A helical minibinder against a bacterial type-2 restriction enzyme

A surface rich in arginine, asparagine and serine is already well served by water, and a binder has to repay the cost of displacing it. Such a site, interspersed with small aliphatic patches, was presented here by a bacterial type-2 restriction enzyme to a helical minibinder of 74 residues.

Target sequence: MGIELANYQVKAGEAIKAFWGNREAARQKQIESGKADQGERAGVTAGKNMDGFLALIQEIVRLNGLEHADIYLQRSALALPGYYRPTKLWDMLVVNAGLLVAAVELKSQVGPSFGNNFNNRTEEAIGTAVDLWTAYREGAFGDHPRPFVGWMMLVEDCAGSRSPVRDCSPHFPVLPDFNGASYADRYNILCRKLVQEQLYTTAAVLLSPRSAVDTGAYTELSEMTSLKTFVTTLAGHVAAVAARA

Starting binder: GEQEYIEKVYSALENGLNDAKSNLDPKKAQALYEEAKLMAEKLKAAGFNQKFPDYFIKILEIVEETKELVKMLS

Structure prediction before any mutation:
């Protein structure tokens, strides 16, 4: 029995086309809108723009042996306990027979500003994972196997995300990893370190230009942080959970 | 200028949303929703939706997300 990847390359292309299509439609409505309030809400939520990737993840869960797992996408069911904070909302939870199988965060970053959002994303990602694993070690989820914990990021591929970013650290040198890094590089470094430090089971970063509305094209910066690694790792985890059920 | 202003509004609202998603406090979520909605209305009245559409749709996303959070906690 092999693992099923749900034709992820085609599905990712479709998800990216939908992401940019929704954002362009929302953008055009704002440019054309003067005083009228009609249609203002269409396609403006970041979480709903990533629905294509959520659909891919759900399909992988179903195809790899957890056909009947509870997959939660509604905010009322997305809270997990923490250790330093009482709770944190995730973007997707997978529960099977009362056991947490997976928790997933899906993020996107579109220009024109990347700097402030990078800091916010970094703090949230690290804090969320530390809080989850500390709660896990303290028994918040019972005595059962570790869940898959995933982090996926779609970043606009443009001059703003690709240009080197200056650092200021007057008393102690910045670690060499960040020399000459763009924000795209910083997200890739973040994802690699999130996995290296065992904060996330896998972390992916995809770069896509606005022109991908027609093509679904995306670029990856390393194998460790690729969509293939993400979906393969998820599928293997789900298959293992299903074999033990 | 105006771009710096909408950047600061977006950043403040995003920070508030991230905090609200951790605290899950109904009063704080409602206050954030009312603030985000008011800021979006003020920005649109000042034409920021046409001048800075990318920032403005980011702010509308926060309004929708806080609205959903309020519904969850009600």
């Amino acid at each position: 029995m092999g693992i099923e990847l749900a034709n992820y390359q085609v599905k990712a292309g479709e998800a990216i086309k939908a992401f940019w299509g929704n954002r362009e439609a929302a953008r055009q409505k704002q440019i054309e809108s003067g005083k009228a309030d009609q249609g203002e809400r269409a396609g403006v939520t970041a979480g709903k723009n990533m629905d294509g990737f959520l659909a891919l993840i759900q399909e992988i869960v179903r195809l790899n042996g957890l056909e009947h797992a509870d997959i939660y996408l509604q905010r009322s069911a997305l809270a997990l306990p923490g250790y330093y904070r009482p709770t944190k909302l995730w973007d997707m939870l997978v529960v099977n027979a009362g056991l947490l199988v997976a928790a997933v965060e899906l993020k996107s970053q579109v220009g024109p500003s990347f700097g402030n959002n990078f800091n916010n994303r970094t703090e949230e990602a690290i804090g969320t994972a530390v809080d989850l694993w500390t709660a896990y070690r303290e028994g918040a989820f019972g005595d059962h196997p570790r869940p898959f914990v995933g982090w996926m990021m779609l970043v606009e591929d443009c001059a703003g995300s690709r240009s080197p970013v200056r650092d200021c650290s007057p008393h102690f040198p910045v670690l060499p990893d960040f020399n000459g890094a763009s924000y795209a590089d910083r997200y890739n470094i973040l994802c690699r370190k999130l996995v290296q430090e065992q904060l996330y089971t896998t972390a992916a970063v995809l770069l896509s230009p606005r022109s991908a509305v027609d093509t679904g094209a995306y670029t990856e910066l390393s194998e460790m942080t690729s969509l293939k690694t993400f979906v393969t790792t998820l599928a293997g985890h789900v298959a293992a959970v299903a074999a033990r059920a | 200028g105006e771009q710096e202003y909408i950047e600061k509004v977006y950043s403040a609202l995003e920070n508030g949303l991230n905090d609200a998603k951790s605290n899950l406090d109904p009063k704080k979520a409602q206050a954030l929703y009312e603030e985000a909605k008011l800021m979006a209305e003020k920005l649109k009245a000042a034409g920021f939706n046409q001048k800075f559409p990318d920032y403005f749709i980011k702010i509308l996303e926060i309004v929708e997300e806080t609205k959903e959070l309020v519904k969850m906690l009600s």

All structures and effects on binding were computational predictions, and none was measured. Each variant was made from the best design so far, called the template, and compared with it.

1. Lys44→Tyr replaced a lysine in the binder's second helix that grazed the target's Ser33, Gly34, Ala36, Asp37 and Glu40. With this swap applied, predicted binding went down. The variant could not be placed reliably on the target. A flexible cation probably suited the nearby carboxylates better than a neutral ring.

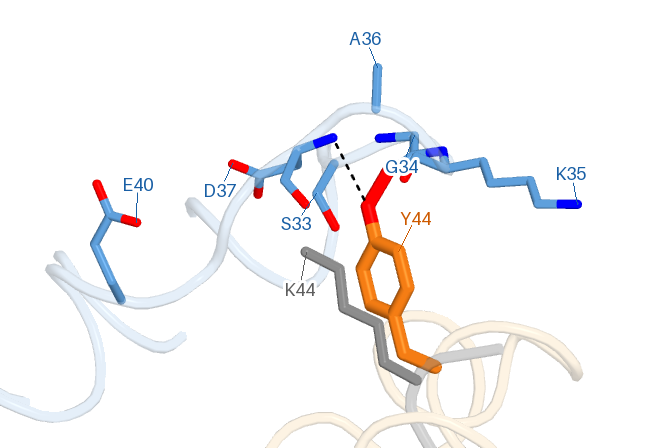
Lys44→Tyr near target Ser33, Asp37 and Glu40, with the old side chain in gray, the new in orange and target residues in blue. Only one of the repeated predictions is pictured each time, with dashes for its possible hydrogen bonds; the discussion ignores those that don't recur across predictions.

2. Leu24→Tyr enlarged a binder loop residue that rested on target Thr87 and Leu89. The computed outcome was no real change in binding, and the template was retained. The tyrosine kept the contact with Leu89 and exchanged Thr87 for Ala79, apparently an even trade in packing.

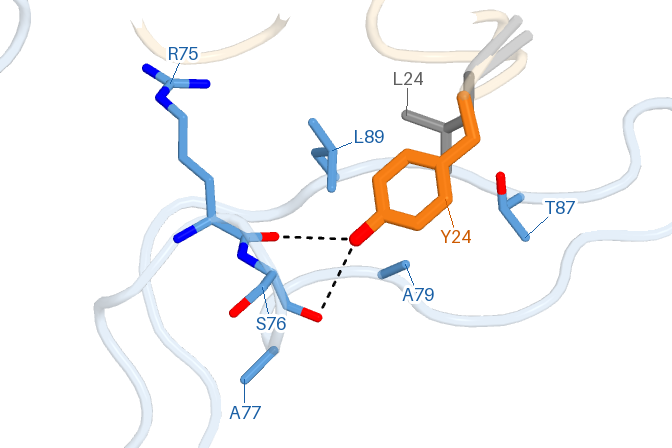
Leu24→Tyr beside target Ala79, Thr87 and Leu89.

3. Leu60→Tyr + Glu65→Lys altered the binder's third helix, where the leucine lay against target Val44 and the glutamate had no steady partner. As far as modelled binding went, the pair was detrimental. No dependable bound arrangement emerged, and the cause could have been the larger ring, the reversed charge or both.

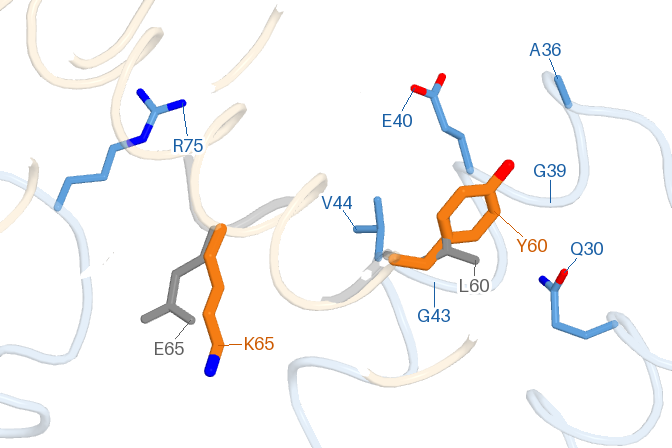
Leu60→Tyr + Glu65→Lys with target Gln30, Val44 and Arg75.

4. Glu61→Ile removed a third-helix carboxylate whose side chain formed a salt bridge with target Arg23, hydrogen-bonded to Asn49 and leaned on Val44. One would expect this variant to bind far more weakly than the template. It had no well-defined position on the enzyme. Isoleucine can pack against valine but its side chain offers neither charge nor hydrogen bonds, so the polar interactions were the likely loss.

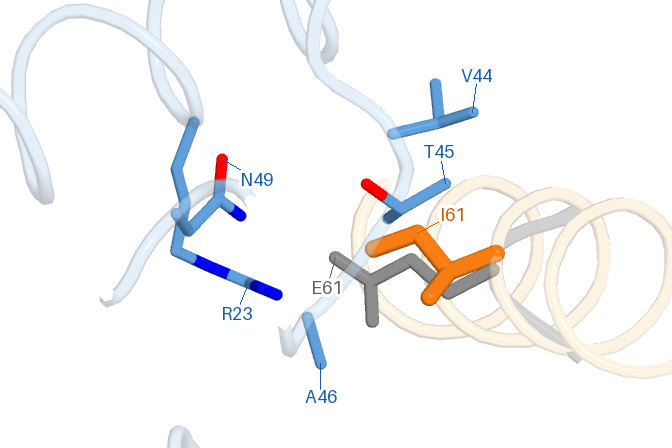
Glu61→Ile, overlaid on the template's pose, with target Arg23, Val44 and Asn49.

5. Pro53→Asp + Glu61→His changed the same glutamate along with a third-helix proline that sat against target Arg27 and Ile31. The predicted outcome was a large loss of binding, and the complex was too uncertain to assign contacts. Histidine is polar but lacks the negative charge, which fitted a need for an acid at position 61, although losing the proline's nonpolar ring may also have mattered.

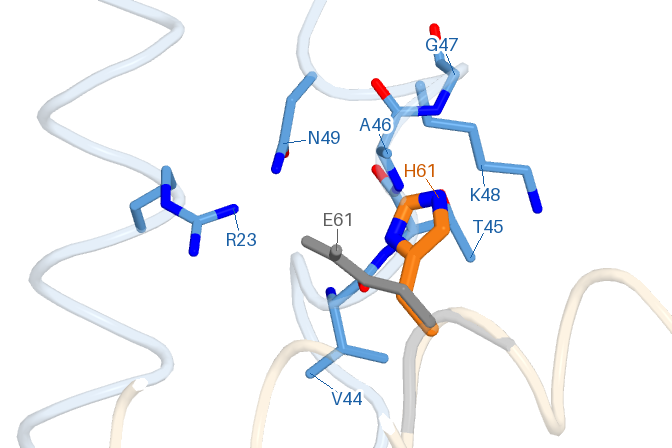
Glu61→His, overlaid on the template's pose, with target Arg23, Val44 and Asn49.

6. Asn15→Gln lengthened an amide in the binder's first helix that hydrogen-bonded to target Asn120. When the swap was applied, predicted binding stayed flat, and the template stood. Glutamine only brushed Asn120, suggesting that the hydrogen bond had been worth little.

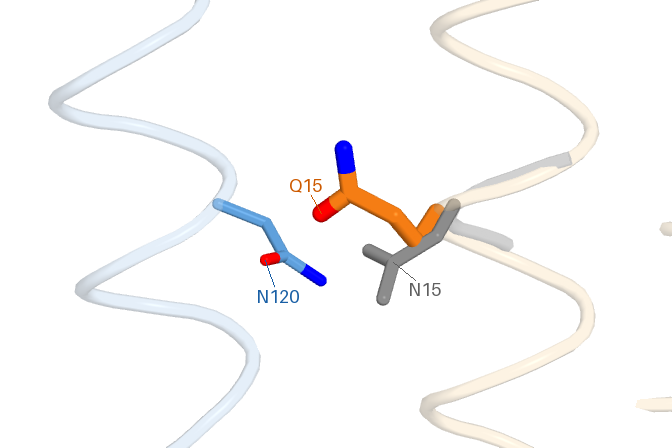
Asn15→Gln beside target Asn120.

7. Asn15→Lys put a cation in place of the same partner of target Asn120. For modelled binding the swap was beneficial, and the variant became the template. Lysine made only glancing contact with Asn120, while binder Glu61 lost its packing against target Val44. These contacts did not explain the gain, though the comparison with glutamine hinted at an effect of charge.

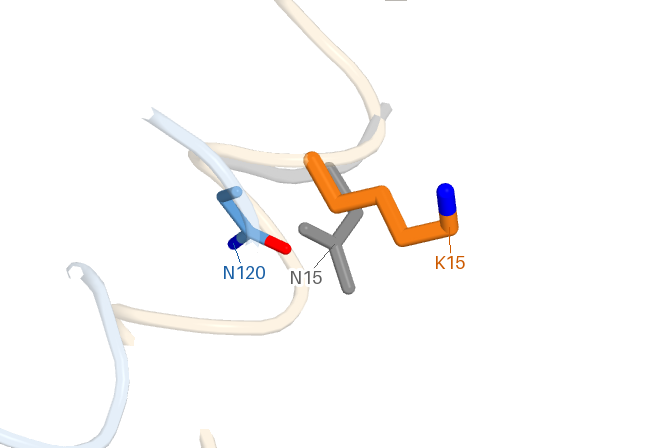
Asn15→Lys beside target Asn120.

8. Asp54→Asn + Lys67→Phe removed charges from the third helix. The aspartate had formed salt bridges with target Arg27 and Arg210, whereas the lysine had no persistent contact in this template. The variant was expected to bind far more weakly, and its placement was unreliable. Neutralizing an acid held between arginines was the likelier cause, but the two swaps were not tested separately.

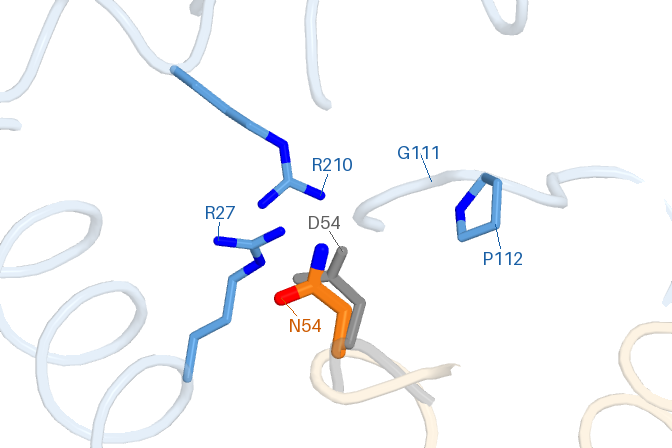
Asp54→Asn, overlaid on the template's pose, with target Arg27 and Arg210.

9. Glu68→Asp shortened an acid late in the third helix that by then only skimmed target Arg75. The computed outcome was no real change in binding, and the swap was not kept. Aspartate found no steady partner. Elsewhere, binder Lys44 gained a hydrogen bond to the backbone of target Asp37 and binder Leu60 met target Ala42, while binder Glu14 lost its hydrogen bond to target Asn117. Position 68 appeared to be peripheral.

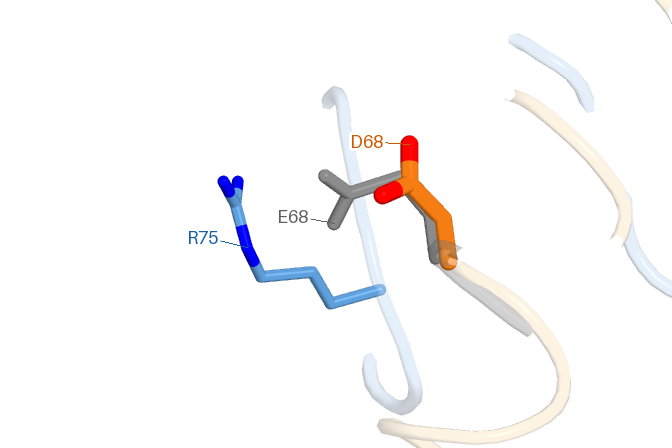
Glu68→Asp near target Arg75.

10. Glu7→Asp shortened a first-helix acid that hydrogen-bonded to target Ser113 and Asn116 and also lay against Ser113. With this swap, predicted binding went up, and Asp7 joined Lys15 in the template. The hydrogen bonds remained, though the packing did not. A shorter side chain has less freedom to surrender on binding, which may have made the same bonds cheaper to form.

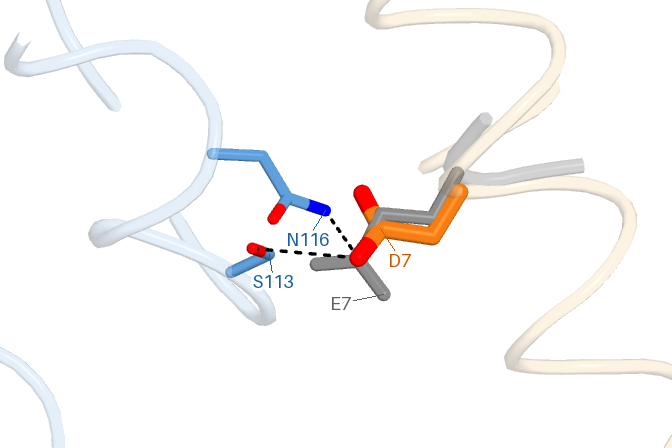
Glu7→Asp with target Ser113 and Asn116.

11. Tyr55→Gln + Lys58→Asp changed third-helix residues facing a target loop. The tyrosine had covered Pro112 and Ser113, and the lysine had lain along Val110, hydrogen-bonding to its backbone. As far as predicted binding went, the pair was strongly beneficial, and both swaps entered the template. Gln55 still touched Pro112, and Asp58 formed a salt bridge with target Arg23. Binder Ser11 gained a hydrogen bond to target Asn120, and binder Ile57 and Met72 packed against target Arg23 and Arg75, respectively. Binder Asp7 lost its bond to target Asn116, and a like-charge approach between binder Lys21 and target Lys107 disappeared. Exchanging a cation for an anion near arginine was a plausible source of the gain, though neither swap could be credited alone.

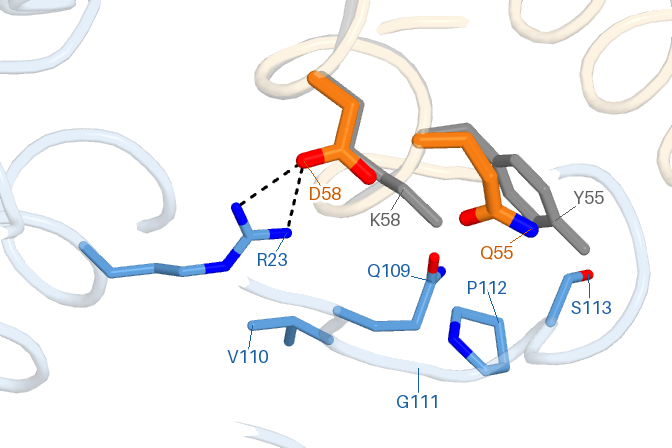
Tyr55→Gln + Lys58→Asp with target Arg23, Val110, Pro112 and Ser113.

12. Leu24→Ile moved the branch point of the loop residue lying on target Thr87 and Leu89. One would expect this variant to bind about as tightly as the template, which was retained. Isoleucine kept that packing and made a backbone hydrogen bond to Thr87 as binder Ser22 lost its own. Binder Lys21 paired with target Asp91, and binder Asn23 met target Arg85 and Pro86, without evident net benefit. The position seemed to accept bulky side chains of several shapes.

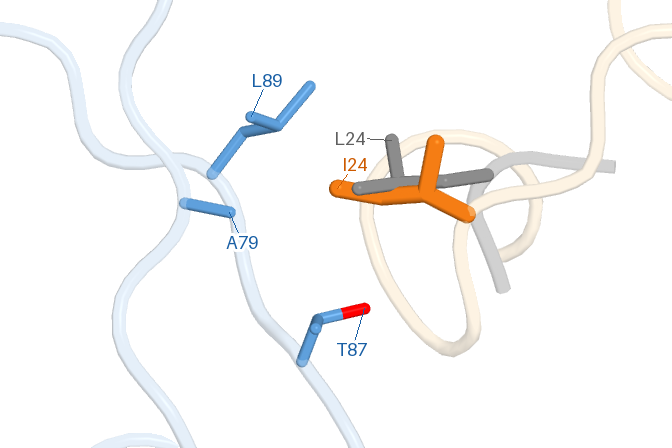
Leu24→Ile beside target Ala79, Thr87 and Leu89.

13. Leu60→Trp placed a large ring where the binder had touched target Val44. The modelled outcome was no real change in binding, so leucine stayed. Tryptophan made no lasting contact, while binder Tyr10 gained a hydrogen bond to target Arg121. Either the leucine's packing contributed little or its loss was offset.

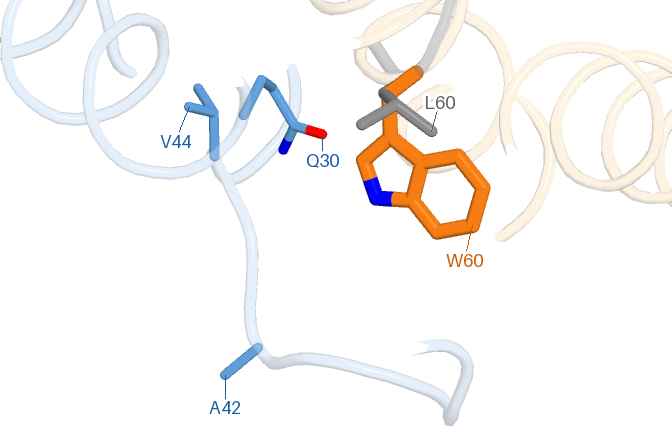
Leu60→Trp with target Gln30, Ala42 and Val44.

14. Glu14→Asp shortened a first-helix acid that rested on target Asn117 and formed a salt bridge with Arg121. Predicted binding stayed flat, and the template was unchanged. Aspartate preserved the salt bridge and traded the packing for a hydrogen bond to target Asn120, while binder Lys21 came near the like charges of target Lys88 and Lys107. Either chain length apparently served the ion pair.

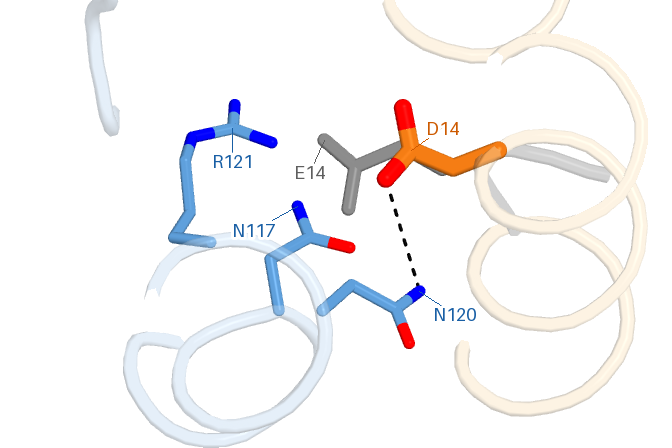
Glu14→Asp with target Asn117, Asn120 and Arg121.

15. Asp54→Trp + Asp58→Tyr exchanged third-helix acids for aromatics. Asp54 had formed salt bridges with target Arg23, Arg27 and Arg210, and Asp58 with Arg23. For computed binding the pair was detrimental, and it was not carried forward. Trp54 lay against those arginines and target Val110. Tyr58 packed against target Arg23, Gln109 and Val110, hydrogen-bonding to Ser108 and to the backbone from Ser108 to Val110. The first helix also gained contacts, though binder Ile57 parted from Arg23. All this new contact seemingly failed to repay the lost charge pairing.

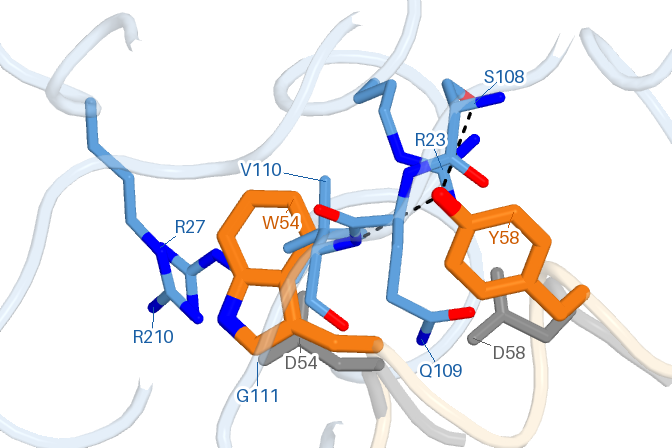
Asp54→Trp + Asp58→Tyr with target Arg23, Arg27, Ser108, Val110 and Arg210.

The best design overall was variant 11, which carried Glu7→Asp + Asn15→Lys + Tyr55→Gln + Lys58→Asp. It had a confidently modelled interface and was predicted to bind far better than the starting binder.

Final binder: GEQEYIDKVYSALEKGLNDAKSNLDPKKAQALYEEAKLMAEKLKAAGFNQKFPDQFIDILEIVEETKELVKMLS

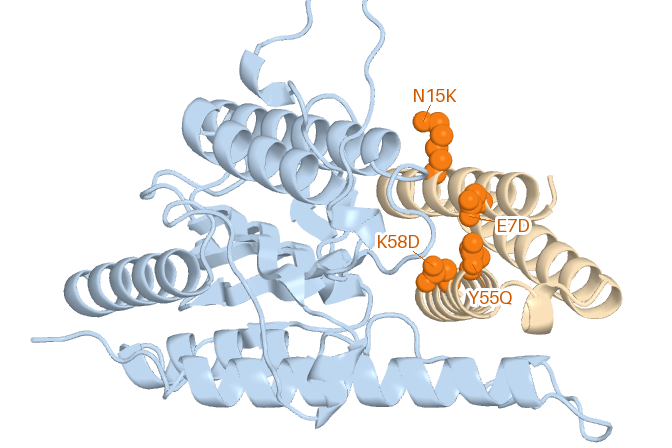
The final complex, with the target in pale blue, the binder in pale orange and the side chains that differ from the start as orange spheres.

Above all, the predictions favored an acidic third helix facing target Arg23, Arg27 and Arg210. Binder Asp54 and Asp58 supplied the final salt bridges, with Gln55 alongside on target Pro112. Binder Glu61, which ended up against target Val44 and Asn49, was the residue whose lone replacement cost most. Nonpolar Pro53 and Ile57 of the binder packed against the target helix bearing Arg27.

On the binder's first helix, the predictions favored a short acid at position 7, lysine at 15 and either acid at 14 opposite target Arg121. Positions 24, 60 and 68 tolerated the single swaps tried but gained nothing from them. The changes to avoid were tyrosine at 44, the combination of Tyr60 with Lys65, and removal of the acids at 54, 58 or 61, although the evidence at 54 and 58 came only from paired swaps. Around the target's arginines, complementary charge appeared to count for more than added bulk.